Tuning a minibinder against a Bacillota RNA-binding protein

The target, an RNA-binding protein from Bacillota or possibly one domain of it: MSENTVRIGQLVSSIQGRDSGRFYLITGIENETMVYVADGEGRKVENPKRKNCKHLIHYDVVAGYILEKVQIGKKVTNTDVRKELKNLVSQLPNL

The starting binder, a helical miniprotein of 93 residues: GLTPKEVARFFKLIVYHVYLNTKAGKSISYITRQVRELMERLLEELSKLSRKDRKRLLRKFIRVAKKMAKKYPEMAEVYEEMARMLEELLRAS

Predicted starting complex, target first:
């Protein structure tokens, strides 16, 4: 677990609470324990959800477009987040 | 503790964790370590449920893990390990 790094644009999902099972992108990092997540719909980029990392599963998948925009100082939009999440999640198998 | 629905969602997300890490090119040993930690947490939550709910979910999760192992041979070692962990708890239940 000490080898895990939290990154802007990283795909995560919630384990606990009313939003369990939902996917988000990390849009902000407060510290190693607490991050901000958004999905561009119910959790918009301007009002992200603050989550404890232990209540998330993190995936080794980053929405590169989101990371790139943040790195060059451009604003990440709700449309960006929705599109990138759809791209990443649509690849998952049905269970 | 988690509700039965939350536990079922947690298991599904672990199944997806194996899938996504494999597609990202992570080694079997790396994935197995990560999955064991997640599975230990899942097993703890299963142990908190009523005996009826725990056994029902365990049987379902074992079927899913074995189905995934068959469907994705390159991931089978990890999914079979998940099934073995679940079977151990079922036998103890």
């Amino acid at each position: 677990m000490s080898e895990n790094t939290v990154r802007i644009g990283q795909l995560v999902s919630s384990i606990q609470g009313r939003d369990s099972g939902r996917f988000y992108l990390i849009t902000g990092i407060e510290n190693e324990t607490m991050v901000y997540v958004a999905d561009g719909e119910g959790r918009k980029v301007e009002n992200p959800k603050r989550k404890n990392c232990k209540h998330l599963i993190h995936y080794d998948v980053v929405a590169g477009y989101i990371l790139e925009k943040v790195q060059i100082g451009k604003k990440v939009t709700n449309t960006d987040v929705r599109k990138e999440l759809k791209n990443l999640v649509s690849q998952l198998p049905n269970l | 503790g988690l509700t039965p629905k939350e536990v079922a969602r947690f298991f599904k997300l672990i199944v997806y964790h194996v899938y996504l890490n494999t597609k990202a090119g992570k080694s079997i040993s790396y994935i197995t370590r990560q999955v064991r930690e997640l599975m230990e947490r899942l097993l703890e939550e299963l142990s908190k449920l009523s005996r009826k709910d725990r056994k029902r979910l365990l049987r379902k999760f074992i079927r899913v893990a074995k189905k995934m192992a068959k469907k994705y041979p390159e991931m089978a070692e990890v999914y079979e390990e998940m099934a073995r962990m679940l079977e151990e708890l079922l036998r103890a239940s």

The site centres on a patch of target strands carrying Ser13, Phe23 and Ile57. Around it are the target's loops, with Ile15 to Ser20 in one stretch, Tyr59 and the acidic Asp60 in another, and Leu92, Pro93 and Leu95 in a nonpolar tail. The binder lays its first helix across this surface, with support from its second and third helices.

All the structures and binding outcomes here are computer predictions, not measurements. Each variant is made from the best design so far, called the parent, and compared with it.

1. Assuming the binder acquires L13R and Y16A, the complex is predicted to be far less stable. In the parent, binder Leu13 rests against the target's Ser13, Gly21, Phe23 and Ile57, while binder Tyr16 spans target Phe23 and the tail and hydrogen-bonds to the Pro93 backbone. The variant has no reliable docked arrangement to inspect. Changing both central side chains may remove too much nonpolar contact at once.

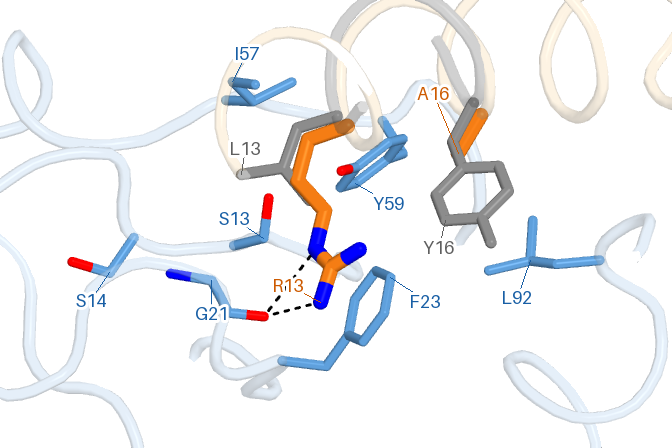
L13R and Y16A near target Ser13, Phe23 and Ile57, with old side chains gray, new ones orange and target residues blue. In every panel, a dashed line is a polar contact in that particular model; the text goes by what most predictions agree on, which may be fewer bonds.

2. The variant with L13R, H17Y and Y19F shows a predicted gain in affinity. Binder Arg13 gives up target Ile57 but hydrogen-bonds to the Gly21 backbone. The binder's larger Tyr17 ring reaches target His58 as well as Ile57 and Tyr59, and its Phe19 stays on target Pro93. Arginine is evidently acceptable at position 13 in this setting, though no single mutation can take the credit. All three carry forward.

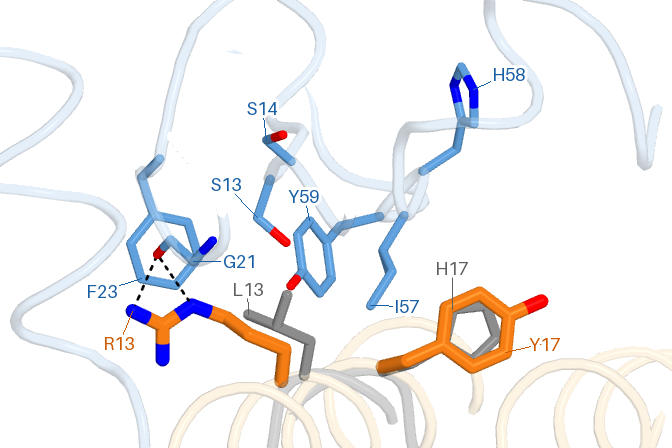
L13R and H17Y beside target Gly21, Phe23, Ile57, His58 and Tyr59.

3. In the R13A and Y16L variant, predicted recognition of the target is far poorer than in the parent. Binder Ala13 makes a backbone hydrogen bond to target Tyr59 but no longer covers Ser13, Gly21 and Phe23. Binder Leu16 keeps the tyrosine's nonpolar partners without its hydrogen bond. The uncovered patch and the two lost bonds to the target backbone plausibly add up.

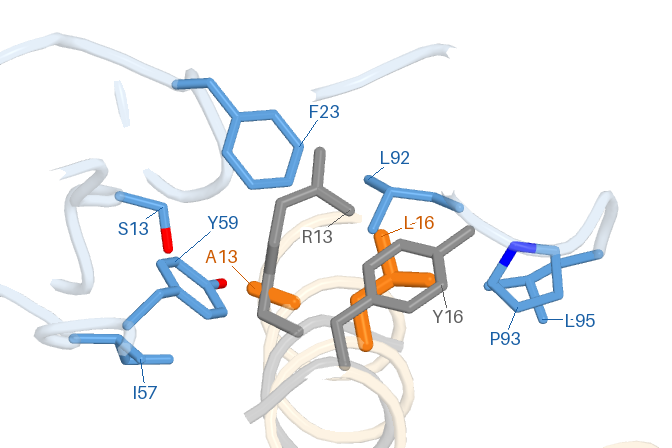
R13A and Y16L with target Ser13, Phe23, Tyr59 and Pro93.

4. With K26T, modelled recognition is better. In the parent, this binder loop lysine lies against target Asp60, without the salt bridge it made in the starting design. Threonine hydrogen-bonds to Asp60 and also touches target Glu3. A short hydroxyl side chain may be easier to hold in place here than a long, flexible lysine. K26T joins the parent.

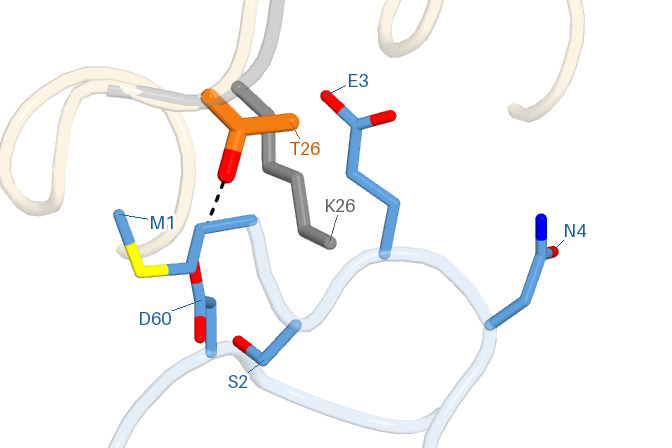
K26T near target Glu3 and Asp60.

5. If the binder takes on R13D and Y16H, the complex is expected to be about as stable as before. Binder Asp13 trades the arginine's contacts for a hydrogen bond to target Ser13, and binder His16 retains only target Leu92 and Leu95. Meanwhile, the binder's Leu2, Glu6 and Arg9 gain contacts with the target's Gln16, Gly17 and Ser20, which may compensate. The parent stays.

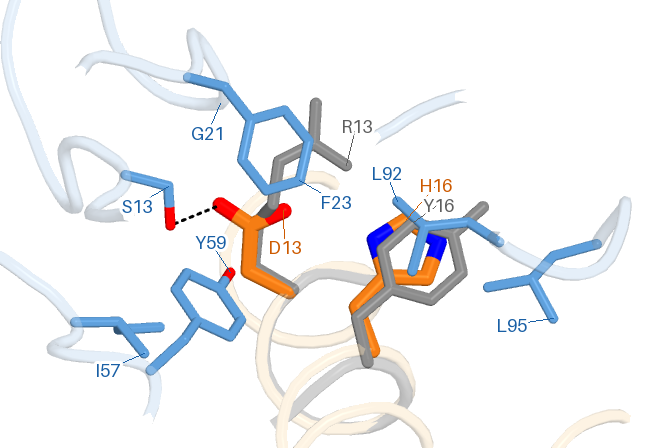
R13D and Y16H among target Ser13, Phe23, Leu92 and Leu95.

6. V15Y with S27N brings a predicted loss of affinity. Binder Tyr15 meets target Leu95 as the valine did, but the binder's Lys12 and Tyr16 both lose that leucine. Binder position 27 only grazes target Glu3 either way. The bulky ring may displace the tail, although the two mutations are not tested apart.

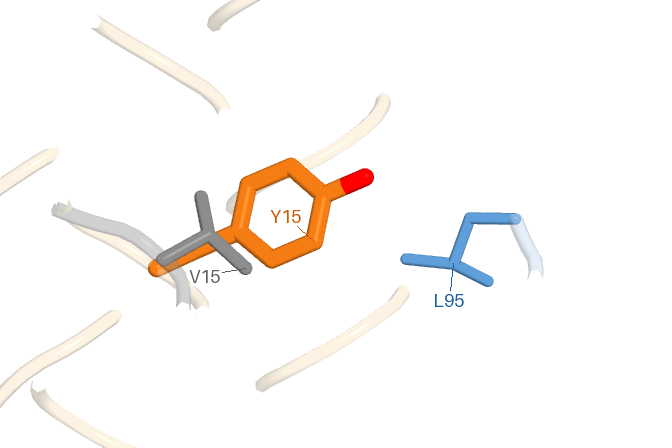
V15Y next to target Leu95.

7. In the V35A variant, computed recognition is about equal to the parent's. Neither side chain at this position in the binder's second helix keeps contact with the target, which probably explains why trimming it matters little. The mutation is not kept.

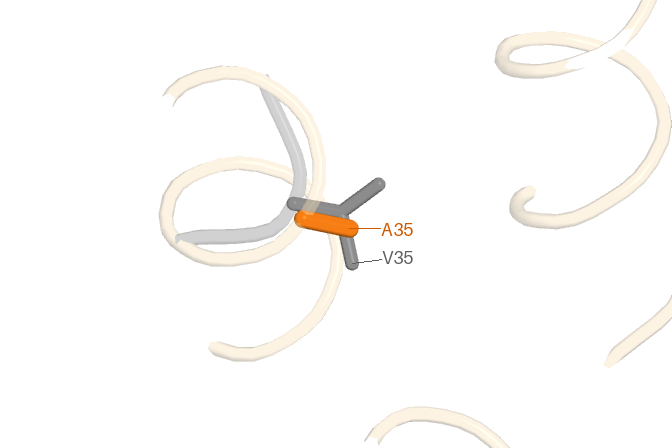
V35A, with no target residue close enough to be drawn.

8. With Y16A alone, predicted recognition is essentially intact. Binder Ala16 touches only target Leu92, giving up Phe23, Pro93 and Leu95, while binder Tyr72 picks up Pro93. This parent can evidently spare the ring, perhaps because another residue helps cover the tail. The collapse in variant 1 therefore seems to depend on the combination or the background. Tyr16 remains in the parent.

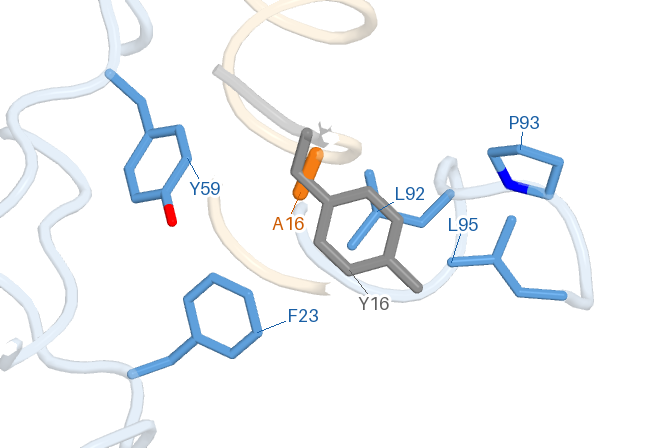
Y16A facing target Phe23, Leu92, Pro93 and Leu95.

9. Assuming the binder acquires Y30H and R41W, both in its second helix, the modelled complex is about as stable as before. His30 loses the tyrosine's contact with target Glu3 and its hydrogen bond to target Asn4. Trp41 exchanges a hydrogen bond to the target's Lys54 backbone for nonpolar contact with Ile15. These outlying interactions look negotiable, and neither mutation is kept.

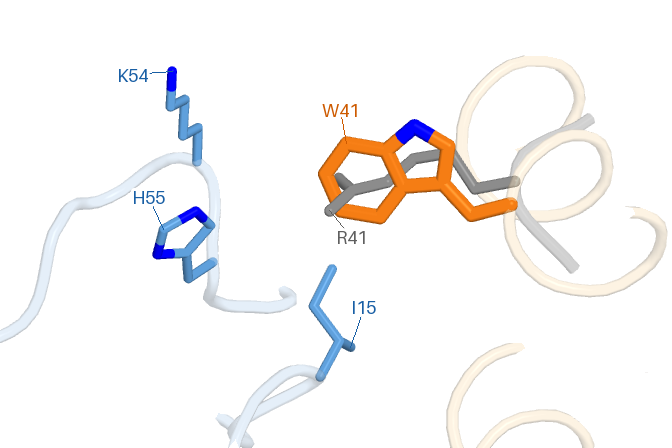
R41W near target Ile15, Lys54 and His55.

10. Variant L38V shows a large predicted loss of affinity. Leu38 reaches from the binder's second helix to target Ile57, whereas valine, one carbon shorter, makes no lasting contact. Reach appears to matter as much as hydrophobicity here. Valine also branches close to the backbone and suits helices less well, which could add to the cost.

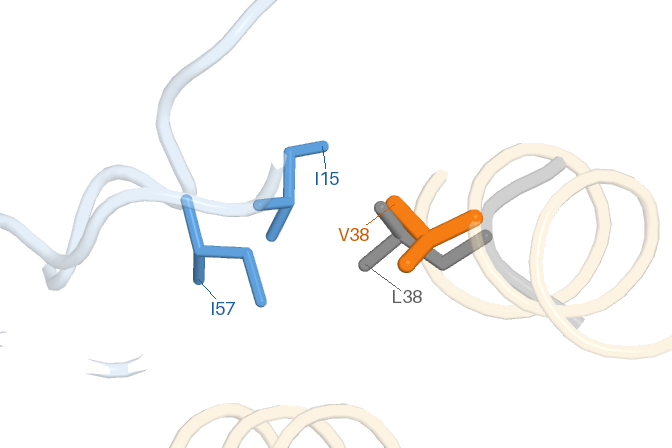
L38V beside target Ile15 and Ile57.

11. In the F10W and Y72N variant, predicted recognition is poorer than in the parent. Binder Phe10 nestles against target Ile15 and Ile57. Tryptophan adds hydrogen bonds to target Ser20 and the Ile15 backbone but leaves Ile57. In a binder loop, Asn72 loses a faint contact with target Pro93. The new polar bonds may be a poor exchange for covering Ile57, though either mutation could be responsible.

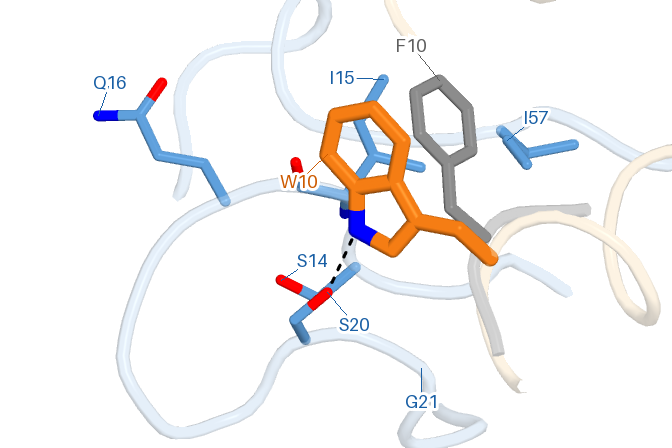
F10W with target Ile15, Ser20 and Ile57.

12. With N21S, modelled recognition holds about steady. Asn21, in the binder's first helix, touches target Tyr59 and Asp60 and hydrogen-bonds to the Asp60 backbone. Serine lets go of Tyr59 but still bonds to Asp60, suggesting that a small, neutral polar group is enough. The parent keeps asparagine.

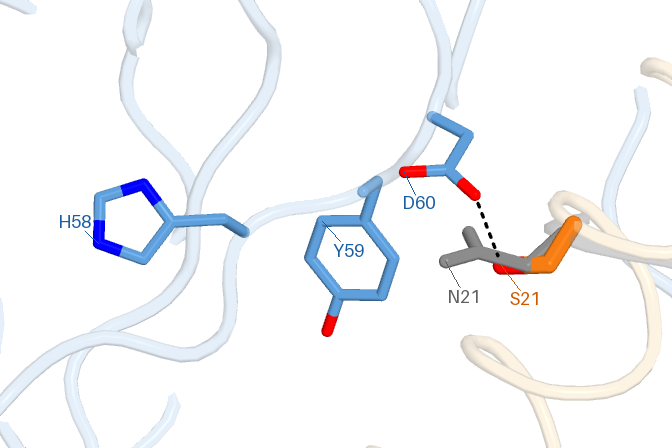
N21S alongside target His58, Tyr59 and Asp60.

13. If the binder takes on R13Y and N21R, the complex is predicted to be far less stable. Locally, both look attractive: binder Tyr13 keeps the bond to target Gly21 and adds Ile57 and Tyr59, while binder Arg21 forms a salt bridge with target Asp60. However, the binder's Ala24 loses contact with Asp60, and its Thr26 and Tyr30 lose their hydrogen bonds to target Asp60 and Asn4. The bulkier pair may unsettle more than it adds.

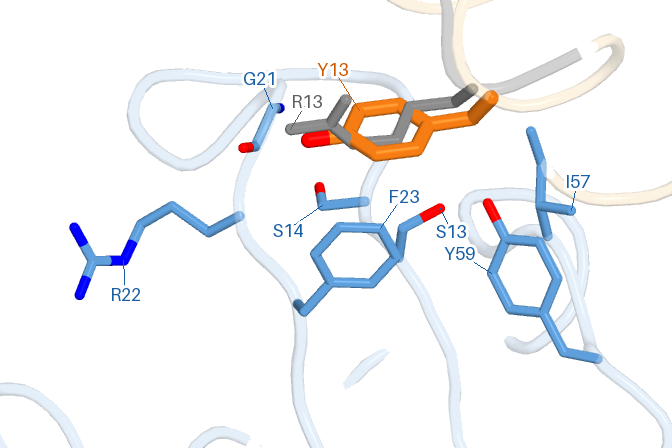
R13Y among target Ser13, Gly21, Phe23, Ile57 and Tyr59.

14. Combining Y17F, F19M and M68K lowers predicted affinity. The binder's Phe17 and Met19 keep the same target partners as their predecessors. The clearest change is in its third helix, where Met68 lies against target Pro93 and Leu95 and lysine only brushes Leu95. A charge probably suits this nonpolar tail poorly, but the other mutations may contribute.

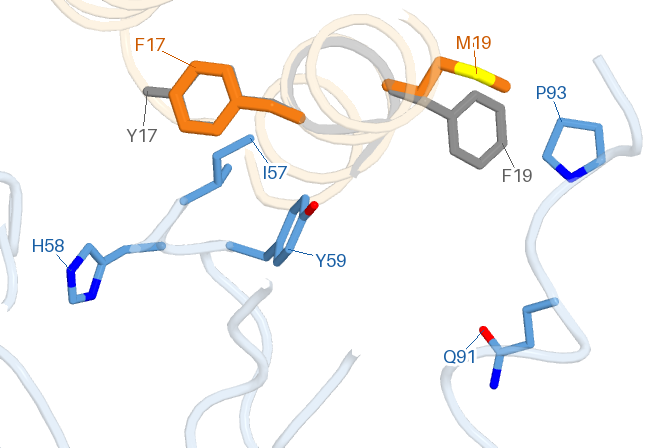
Y17F and F19M near target Ile57, His58, Tyr59, Gln91 and Pro93.

15. In the R9M and N21E variant, computed recognition is far poorer than in the parent. Binder Met9 still touches target Gly21 but lacks the arginine's hydrogen bond to the Ser20 backbone. Binder Glu21 keeps a bond to the backbone of target Asp60 while bringing two negative charges together. The binder's Thr26 loses its bond to Asp60, and its Phe10 and Tyr17 slip off target Ile57 and His58. Repulsion and the missing Ser20 bond are both plausible causes.

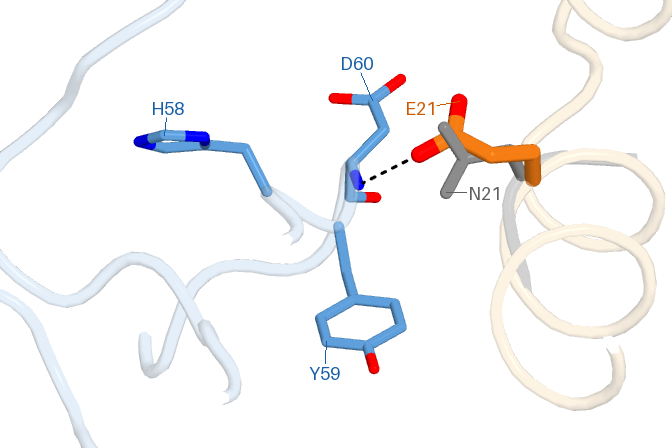
N21E alongside target His58, Tyr59 and Asp60.

16. With K12D and I31T, predicted recognition is better. Binder Asp12 touches target Leu95 just as lysine did, and position 31, in the second helix, has no steady target partner before or after. Elsewhere, the binder's Leu2, Arg9 and Phe19 gain contacts with target Gln16, Ser20 and Gln91, while others with target Val61, Asp60 and Asn4 disappear. These shifts do not clearly explain the gain. Both mutations carry forward.

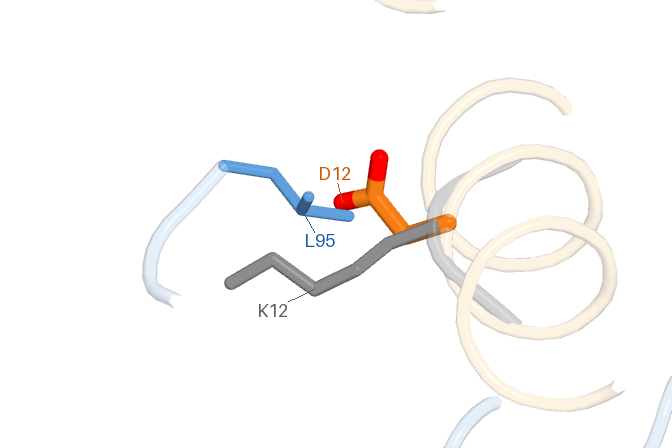
K12D next to target Leu95.

17. Assuming the binder acquires Y16I, the complex is expected to be less stable. Binder Ile16 touches target Tyr59, Leu92 and Leu95 but gives up Phe23 and Pro93, and the contacts gained in variant 16 vanish. Since alanine was tolerated in an earlier parent, the missing ring is an incomplete explanation. Isoleucine's branched shape or the changed background may matter, and the parent keeps Tyr16.

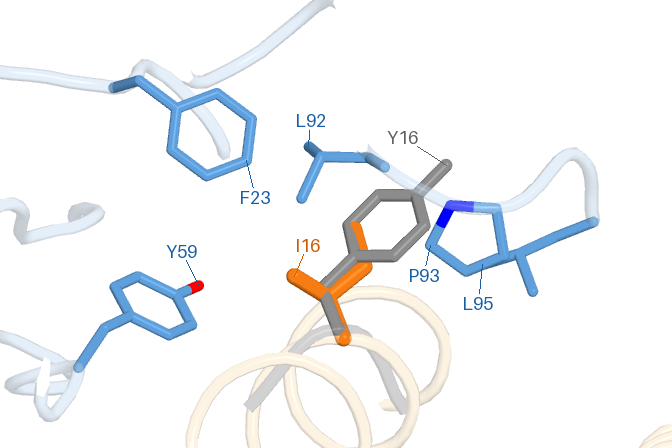
Y16I facing target Phe23, Tyr59, Leu92, Pro93 and Leu95.

The best design overall is variant 16, which carries K12D, L13R, H17Y, Y19F, K26T and I31T. It is predicted to bind far better than the starting design, with a confidently modelled interface.

Its sequence: GLTPKEVARFFDRIVYYVFLNTKAGTSISYTTRQVRELMERLLEELSKLSRKDRKRLLRKFIRVAKKMAKKYPEMAEVYEEMARMLEELLRAS

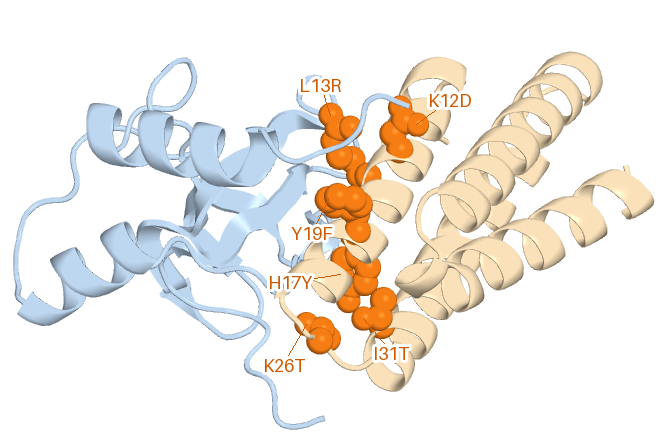
The whole final complex, with the target pale blue, the binder pale orange and side chains that differ from the start as orange spheres.

So what does this target want? The predictions favor nonpolar cover for target Ile57, supplied by the binder's Phe10, Tyr17 and Leu38, with the full length of leucine at position 38. Along the target's tail, they favor the binder's compact Val15 with Phe19 and Met68. Around target Asp60, they favor small, neutral hydrogen-bonding side chains: asparagine or serine at binder position 21 and threonine at 26.

The binder's Arg9, Arg13 and Tyr16 add hydrogen bonds to target Ser20, Gly21 and Pro93. Positions 13 and 16 accept some substitutions and are best judged together, while Asp12 and Thr31 are favored as a pair for unclear reasons. The predictions argue against valine at 38 and isoleucine at 16. Less directly, since these came with other mutations, they also discourage either charge at 21, bigger rings at 10 or 15, and lysine at 68.